# Nanobody substitutions against a winged-helix response regulator

The surface this nanobody covers is a patch of helices and neighbouring loops, with hydrophobic side chains bordered by acidic ones. It belongs to a two-component transcriptional regulator of the winged helix family, from Actinomycetes.

Target sequence: MLPHVLVLDDDDGIRTSLTLALEDEGYRVTGCADAEQALTAVTASAPEVLVVDLMLGGIDGFTFIRRLRPTCPAPVIVLSARRDKSDVVAALEAGADDYVTKPFDLDELFARLRALRRRAGSAGVLDERSGDAGGGRSAGVLVLDSRSGPLVLDAAAGAVRRGKSEVRLTVTEFRLLRELADPPGRVLSRQVLLERVWDHGFHGDERIVDVHVRRLRTKIEADPSAPRLVTTVRGLGYRLDRR

Starting nanobody: EVQLLESGGGLVQPGGSLRLSCAASGFTFSSYVMSWVRQAPGKGPEWVSGIFRKRDSAYYADSVQGRFTISRDNSKNTLYLQMNSLRAEDTAVYYCARVAKGGLFGDFRNAPYDSRGQGTLVTVSS

Here is the predicted structure of the unmutated complex.
């Protein structure tokens, strides 16, 4: 069964070109010209990934993402008309997982789509040699905060729980937390996180990391403005501290 | 060095057929969208057809739809154009063109090319 991608772009030429390119790469594509059509299409058949243009007539791409997120966890990659950093940050804060700037290389878009699908599907890499340094752990379960809930990362289930309740993370937020957790206490630079979570090269915009750390903190910290689990190490990066 | 070498042009009667070939070298052929562009005497260039990288996803100008077939063989680094039911207005120099990476922000019919060959002349005359 072919992976399903929804393309939202109000430019008929771009939407047609993306549809043909994605079909050639082996995707089943639903093309939508406006956000209302796209919201309806998602309800009828949830795609595995969404490709969303930010500049739409009517309901814009930012508002689309905000309306989408309560009911659709599928990864979202946005298309930005240029390297306007405020537009990219706003899209990421609205809930986007990644971005590509126009004009773009098909290989860049396809690589980012593969990375997003890997984040959605993979329990992944936490069982590697990094576990040797931390001592024994039961089957991919890590207590993040024993004092509340407890708060638990269950890598095999692809879930974070506070007591009996699930803490709903996007696929990218979960992948970010997993990376910091393998093992806890190790400082990871923004560049390392950018490469490992987003598969961006040396020239990626590190602010995608900062936005996702902020989003993750709002979901798992008792006080996101005074974080105790995902801490900043000034000048170096981020670290997961267990409590 | 990028090279695109067209061949197969010639003189043909109306209603006839020709097959054009384009031998590509100096780049990874299978990673590019390819197209045919033609230029009739005294006119500007006209896009004819394009083909995507991996599958039979091909698209055509209205003036040639149903008569021309674009294809590619990635194992031989070769692009083809089968032209059937030729008409006098098909008389032109035909160029093989490589669509620029990063040109995908509009319709492929207007996408910039970063390379093309020297062309092969097709003359349709009774």
């Amino acid at each position: 069964m072919l992976p399903h991608v929804l393309v939202l772009d109000d430019d008929d030429g771009i939407r047609t070109s993306l549809t043909l390119a994605l079909e050639d790469e082996g995707y089943r594509v639903t093309g939508c010209a406006d956000a209302e059509q796209a919201l309806t299409a998602v309800t009828a058949s949830a795609p595995e990934v969404l490709v969303v243009d930010l500049m739409l007539g009517g309901i814009d791409g930012f508002t689309f993402i905000r309306r989408l997120r309560p009911t659709c966890p599928a990864p979202v990659i946005v298309l930005s008309a240029r390297r306007d950093k405020s537009d990219v940050v706003a899209a990421l804060e609205a809930g986007a997982d990644d971005y590509v700037t126009k004009p773009f290389d098909l290989d860049e878009l396809f690589a980012r789509l593969r990375a997003l699908r890997r984040r959605a599907g993979s329990a992944g890499v936490l069982d590697e040699r990094s576990g040797d340094a931390g001592g024994g752990r039961s089957a991919g379960v890590l207590v993040l905060d024993s004092r509340s809930g407890p708060l638990v990362l269950d890598a095999a289930a692809g879930a974070v729980r506070r007591g009996k309740s699930e803490v709903r993370l996007t696929v990218t937020e979960f992948r970010l937390l997993r990376e910091l957790a393998d093992p806890p206490g190790r400082v990871l630079s923004r560049q390392v996180l950018l490469e490992r979570v987003w598969d961006h090269g040396f020239h990626g915009d590190e602010r995608i990391v900062d936005v996702h750390v902020r989003r993750l903190r709002t979901k798992i910290e008792a006080d996101p403005s005074a974080p105790r689990l995902v801490t900043t190490v000034r000048g170096l990066g981020y670290r997961l501290d267990r409590r | 060095e990028v090279q695109l070498l067209e061949s197969g042009g010639g003189l043909v009667q109306p209603g006839g057929s020709l097959r054009l070939s384009c031998a590509a070298s100096g780049f990874t052929f299978s990673s590019y969208v390819m197209s045919w562009v033609r230029q009739a005497p005294g006119k500007g260039p006209e896009w004819v057809s394009g083909i995507f990288r991996k599958r039979d996803s091909a698209y055509y100008a209205d003036s040639v739809q149903g008569r021309f077939t674009i294809s590619r063989d990635n194992s031989k680094n070769t692009l083809y154009l089968q032209m059937n039911s030729l008409r006098a207005e098909d008389t032109a120099v035909y160029y093989c063109a490589r669509v620029a990476k990063g040109g995908l922000f509009g319709d492929f019919r207007n996408a910039p090319y970063d390379s093309r060959g020297q062309g092969t002349l097709v003359t349709v005359s009774s």

Numbering runs sequentially along each chain and follows no antibody scheme. All structures and binding changes here come from a model's assessment of each variant's interface, so they are computed rather than measured.

At the start, the binder's CDR2 loop sets Phe52 against target Leu20, Ala21 and Asp24, while its Arg53 and Lys54 form salt bridges with target Glu25. CDR3 reaches target Gly13, Ser17 and the stretch from Pro103 to Asp107. Each variant is made from the best design so far, called the parent.

## 1. G106Y

What does G106Y do to affinity for the target? It reduces predicted affinity. Binder Gly106, in CDR3, hydrogen bonds through its backbone to target Ser17, whereas the tyrosine variant cannot be placed reliably on the target. The loop may need glycine's small size or flexibility here, and the parent keeps it.

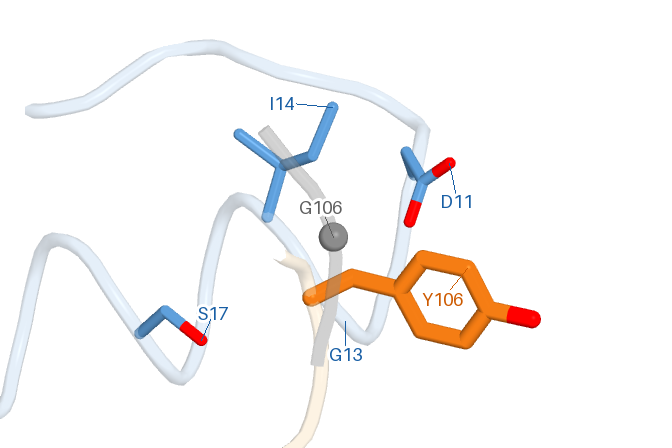
G106Y laid onto the parent's pose, with the old residue in gray, the new side chain in orange and target Asp11, Gly13, Ile14 and Ser17 in blue. Dashes in these pictures mark polar contacts in a single prediction; some don't hold up in repeat predictions, and the text doesn't count them.

## 2. G102E

Would you expect G102E to help this binder engage the target? No, modelled engagement seems unaffected. Binder Gly102 shares a backbone hydrogen bond with target Phe104, while glutamate only grazes target Pro103, Phe104 and Asp105. That bond appears dispensable, but the substitution offers no advantage and is set aside.

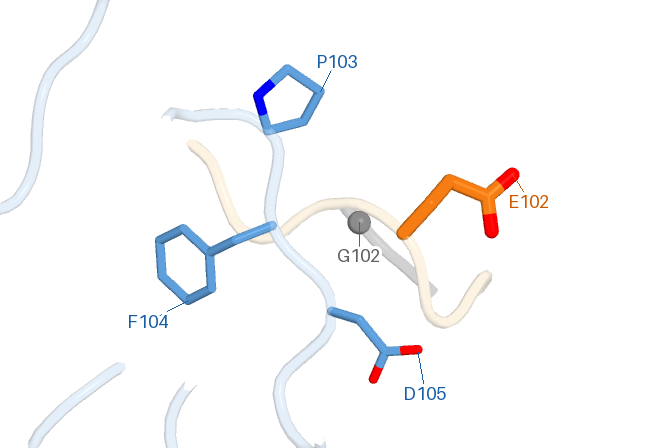
G102E beside target Pro103, Phe104 and Asp105.

## 3. L104F

Is L104F harmful or helpful to the complex? Helpful, by prediction. Binder Leu104, in CDR3, rests against target Leu106 alone. Phenylalanine keeps that contact, adds packing with target Leu18 and Phe104, and forms a backbone hydrogen bond with the latter. A broad aromatic ring probably suits this hydrophobic patch better than a branched aliphatic chain. This variant becomes the parent.

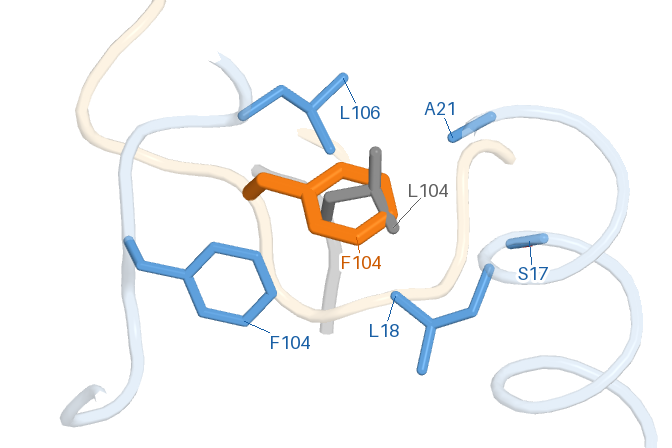
L104F among target Ser17, Leu18, Ala21, Phe104 and Leu106.

## 4. G102V

What does G102V do to affinity? It leaves computed affinity about the same. In the current parent, binder Gly102 only brushes target Pro103, Phe104 and Asp105, and valine finds no lasting partner. There seems to be little contact to lose here, and the parent stands.

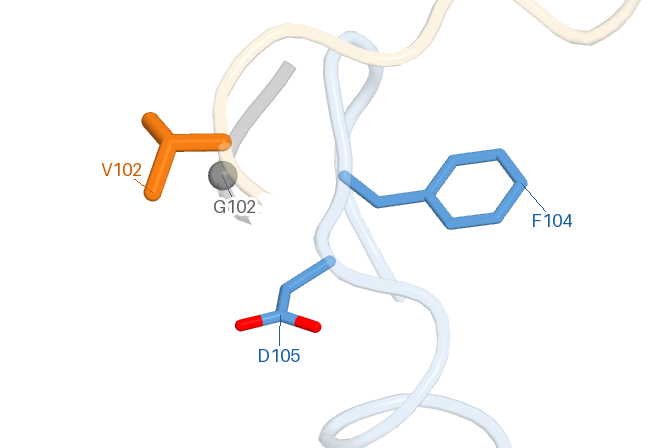
G102V near target Phe104 and Asp105.

## 5. K54R

Should K54R help the binder engage the target? No, predicted engagement is essentially unchanged. Lysine and arginine at this CDR2 position both form a salt bridge with target Glu25 and a backbone hydrogen bond to target Asp24. Either positive side chain apparently serves this acidic edge, and Lys54 stays.

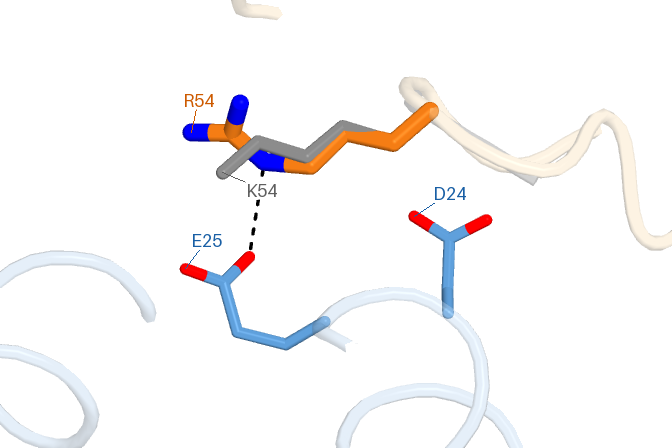
K54R with target Asp24 and Glu25.

## 6. A58S

Is A58S harmful or helpful? Neither; it is roughly neutral in the model. Binder Ala58 lies at the margin of the interface, just reaching target Leu20, and serine makes no consistent contact. The added hydroxyl seems to have nothing on the target to bond with, and alanine is retained.

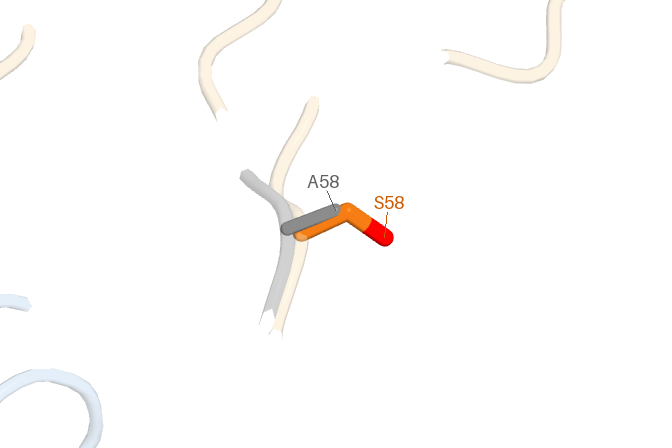
A58S, with no target residue close enough to be drawn.

## 7. F108L

How does F108L change affinity for the target? It raises predicted affinity greatly. Binder Phe108 packs against target Ser17 and hydrogen bonds to it through the backbone, and leucine keeps only the bond. The gains appear in CDR2, where binder Phe52 now reaches target Leu106 and binder Ser57 settles against target Leu20 and Asp24. The smaller side chain may let the whole binder seat more closely. This variant becomes the parent.

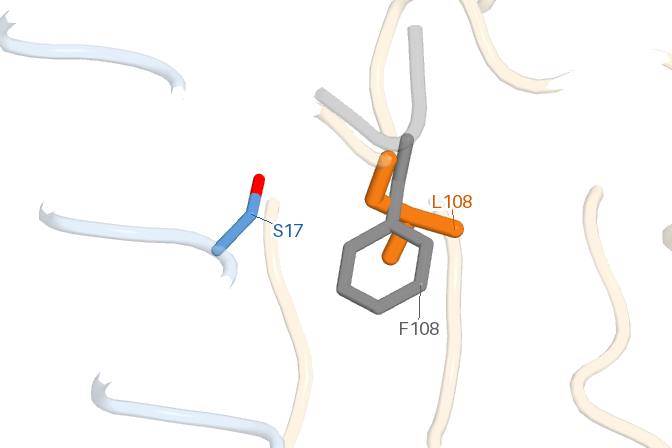
F108L next to target Ser17.

## 8. L108P

Would you expect L108P to help engagement? No, it should hinder it severely, according to the model. Proline touches target Ser17 but loses the backbone hydrogen bond that leucine makes to it. Binder Tyr59 also leaves target Thr16, and binder Asp107 leaves target Ile14. Proline has no amide hydrogen and restricts the backbone, either of which could unsettle the loop. Leu108 stays.

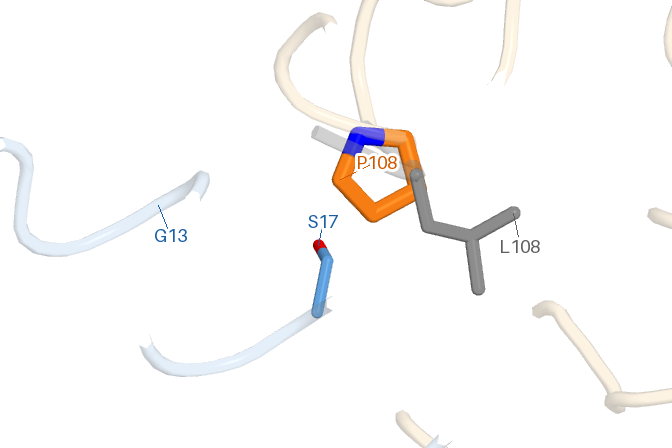
L108P beside target Gly13 and Ser17.

## 9. S57H and R109H

Are S57H and R109H together harmful or helpful? Very harmful, as modelled. At binder position 57, histidine keeps contact with target Asp24 but trades target Leu20 for Glu23. Binder Arg109 skims target Asp11, Gly13 and Ser17, while His109 has no stable contact. Elsewhere, binder Gly106 gains a backbone bond to target Ser17, and binder Tyr59 loses target Thr16. Neither substitution can be blamed alone, and both are dropped.

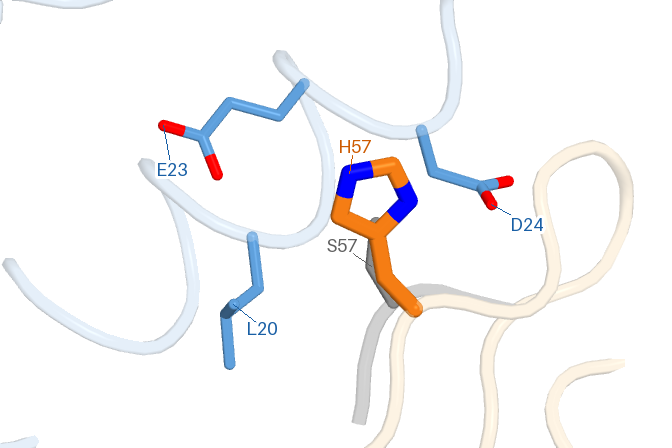
S57H with target Leu20, Glu23 and Asp24.

## 10. G106E

What does G106E do to affinity? It reduces computed affinity. Binder Gly106 sits lightly against target Gly13, Ile14, Ser17, Leu18 and Phe104, and glutamate stays near only Ile14 and Ser17. Binder Phe52 loses target Leu106, and binder Ser57 loses target Leu20. Since tyrosine also fares worse, the likely difficulty is fitting a sizeable side chain here. Glycine remains.

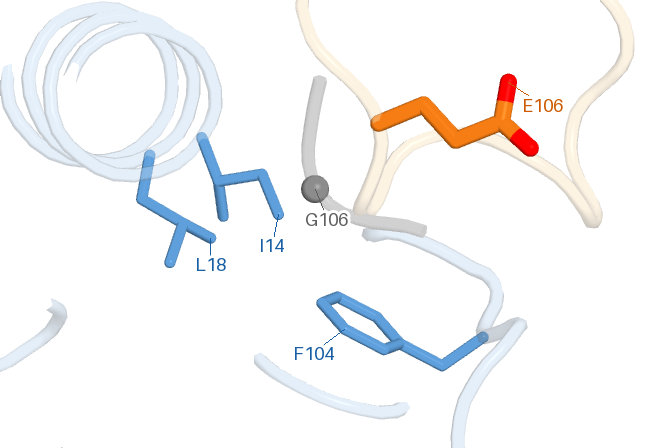
G106E near target Ile14, Leu18 and Phe104.

## 11. S57L and D107L

Would S57L with D107L help the binder engage? No, the pair is predicted to hinder engagement strongly. Binder Leu57 touches target Glu23 and Asp24, giving up serine's contact with target Leu20. Replacing binder Asp107 removes a negative charge near target Asp11, which might seem useful, but leucine also loses the packing against target Ile14. Binder Phe52 parts from target Leu106 as well. The two effects cannot be separated, and the parent stands.

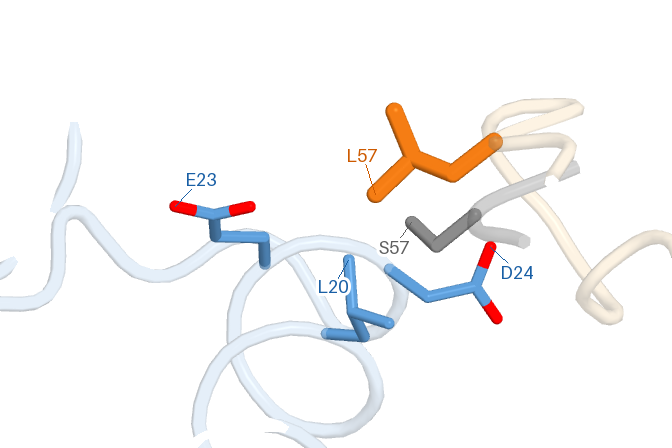
S57L beside target Leu20, Glu23 and Asp24.

## 12. S57L and L108N

Is S57L combined with L108N harmful or helpful? Very harmful to the predicted complex. In the parent, binder Ser57 lies against target Leu20 and Asp24, and the backbone of binder Leu108 bonds to target Ser17. The variant has no dependable modelled arrangement, so its contacts cannot explain the loss. Neither substitution is kept.

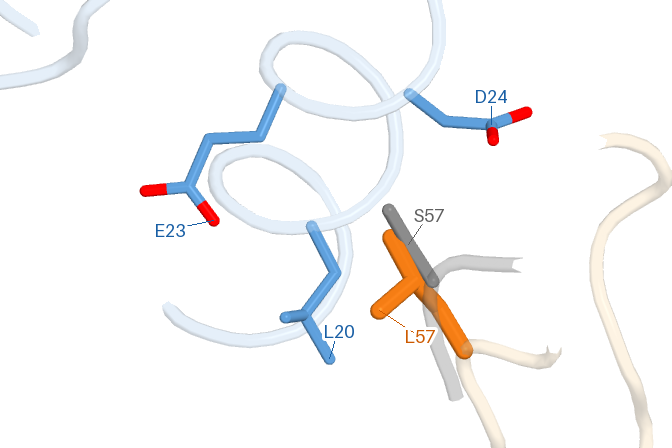
S57L in this variant, with target Leu20, Glu23 and Asp24.

## 13. F52T

What happens to affinity with F52T? Predicted affinity falls sharply. Binder Phe52 spans target Leu20, Ala21, Asp24 and Leu106, linking two helical segments. With threonine, the model cannot settle on a placement for the binder. A short, polar side chain probably cannot cover this largely hydrophobic surface, and Phe52 stays.

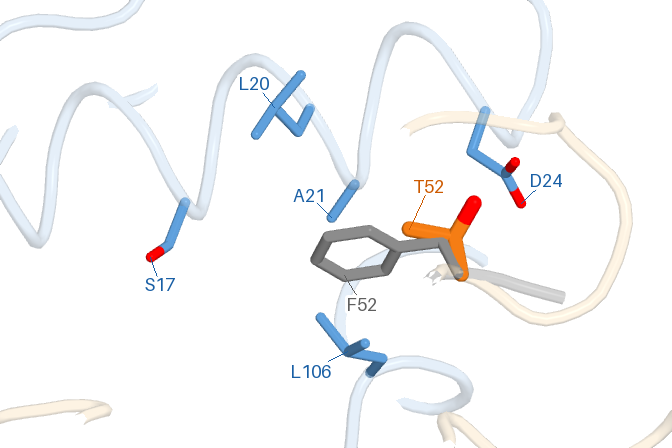
F52T laid onto the parent's pose, among target Ser17, Leu20, Ala21, Asp24 and Leu106.

## 14. F104I

Would you expect F104I to help engagement? No, it is expected to hinder it greatly. Isoleucine retains target Leu106 but loses both the packing and the backbone bond with target Phe104. Binder Phe105 picks up target Phe104 and binder Leu108 packs against target Ser17, yet binder Phe52, Ser57 and Tyr59 each lose a contact. Hydrophobicity alone seems insufficient here, and the parent keeps its ring.

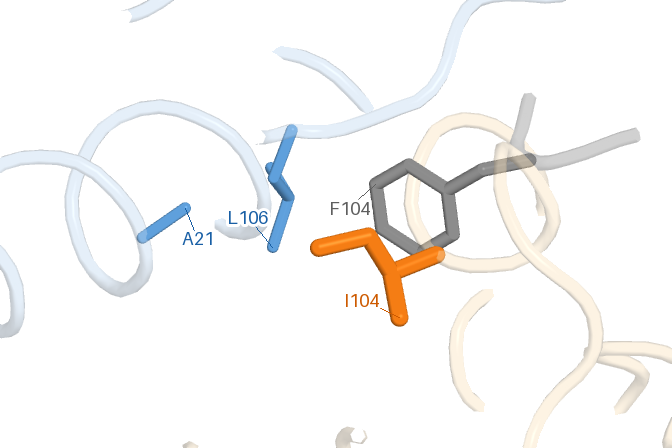
F104I near target Ala21 and Leu106, with the parent laid onto the variant's pose.

## 15. A58R

Is A58R harmful or helpful to the complex? Harmful, the model predicts. Arginine loses alanine's faint touch on target Leu20 and finds no salt bridge. Binder Gly106 gains a backbone bond to target Ser17, but binder Phe52, Ser57 and Asp107 lose target Leu106, Leu20 and Ile14, respectively. Because serine is tolerated, arginine's bulk or charge may be shifting the binder. Ala58 remains.

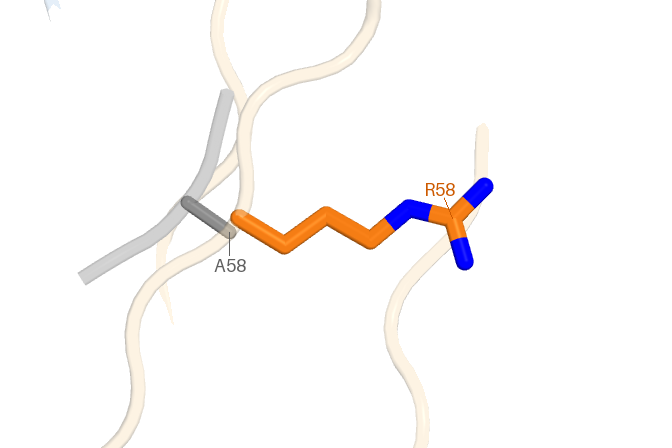
A58R, with no target residue near enough to show.

## 16. F105V and D107N

What do F105V and D107N do to affinity? Together they greatly reduce predicted affinity. Binder Phe105 lies against target Lys102 and Pro103, while the smaller valine reaches only Pro103. Asparagine at binder position 107 removes the like charge near target Asp11 and moves from target Ile14 to Gly13. Binder Gly106 gains a bond to target Ser17, but binder Phe52 loses target Leu106. Reduced packing may be responsible, though neither substitution is tested alone. Both are dropped.

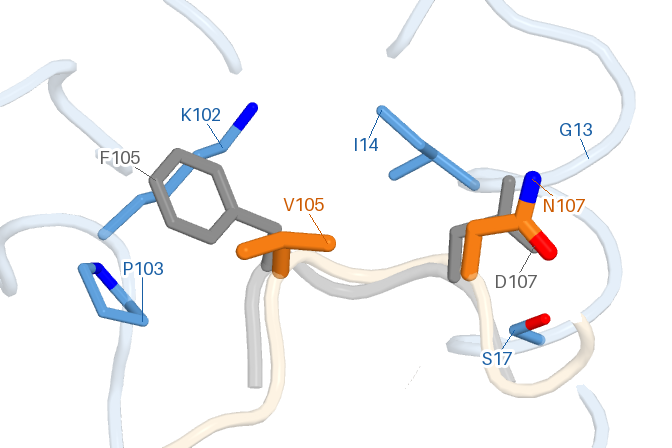
F105V and D107N with target Gly13, Ile14, Ser17, Lys102 and Pro103.

## 17. D56G and F104Y

Would you expect D56G with F104Y to help the binder engage? Yes, the pair is predicted to help. Binder Asp56 hardly meets target Asp24, whereas glycine makes a backbone hydrogen bond to it and removes a negative charge from beside an acidic surface. Binder Tyr104 stays aromatic but only grazes target Pro103, giving up phenylalanine's contacts with target Phe104 and Leu106. Binder Asp107 gains packing against target Gly13. These mixed changes explain the gain only partly, and neither substitution can take sole credit. Both are carried forward.

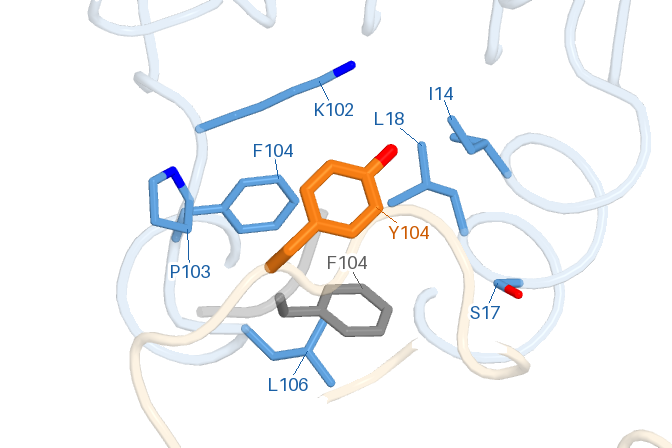
F104Y among target Ile14, Leu18, Pro103, Phe104 and Leu106.

## Which design ranks highest?

Variant 17 does, and its predicted binding is far better than that of the starting design, from which it differs by D56G, L104Y and F108L.

Final sequence: EVQLLESGGGLVQPGGSLRLSCAASGFTFSSYVMSWVRQAPGKGPEWVSGIFRKRGSAYYADSVQGRFTISRDNSKNTLYLQMNSLRAEDTAVYYCARVAKGGYFGDLRNAPYDSRGQGTLVTVSS

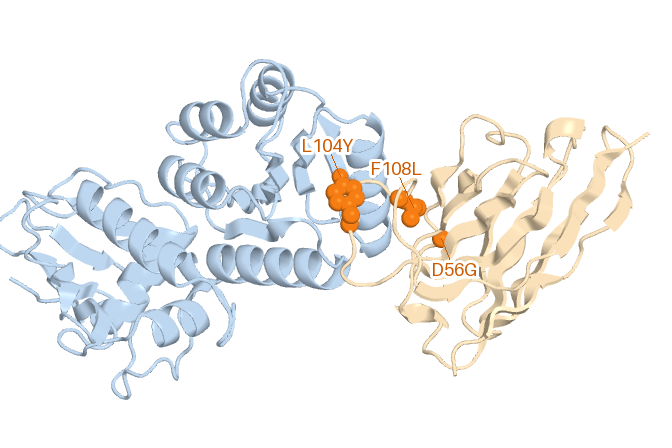
The whole final complex, with the target in pale blue, the binder in pale orange and the side chains that differ from the start as orange spheres.

## What does this target want from a binder?

The predictions favor positive side chains facing the target's acidic edge. Binder Arg53 pairs with target Glu25 and Asp107, binder Lys101 with target Asp107, and either lysine or arginine at binder position 54 with target Glu25. The binder's backbone from Arg53 to Ser57 supplies hydrogen bonds to target Asp24.

On the hydrophobic surface, they favor a large ring at binder position 52, supported by binder Tyr59 against target Thr16 and Leu20. In CDR3, they favor glycine at 106, leucine at 108 with its backbone bonded to target Ser17, and an aromatic residue at 104, although tyrosine there is seen only alongside Gly56.

The predictions disfavor threonine at binder position 52, arginine at 58, isoleucine at 104, sizeable side chains at 106 and proline at 108. Variants that enlarge binder Ser57 or replace binder Asp107 also fare poorly, but each carries a second substitution, so the case for keeping those two residues is less certain.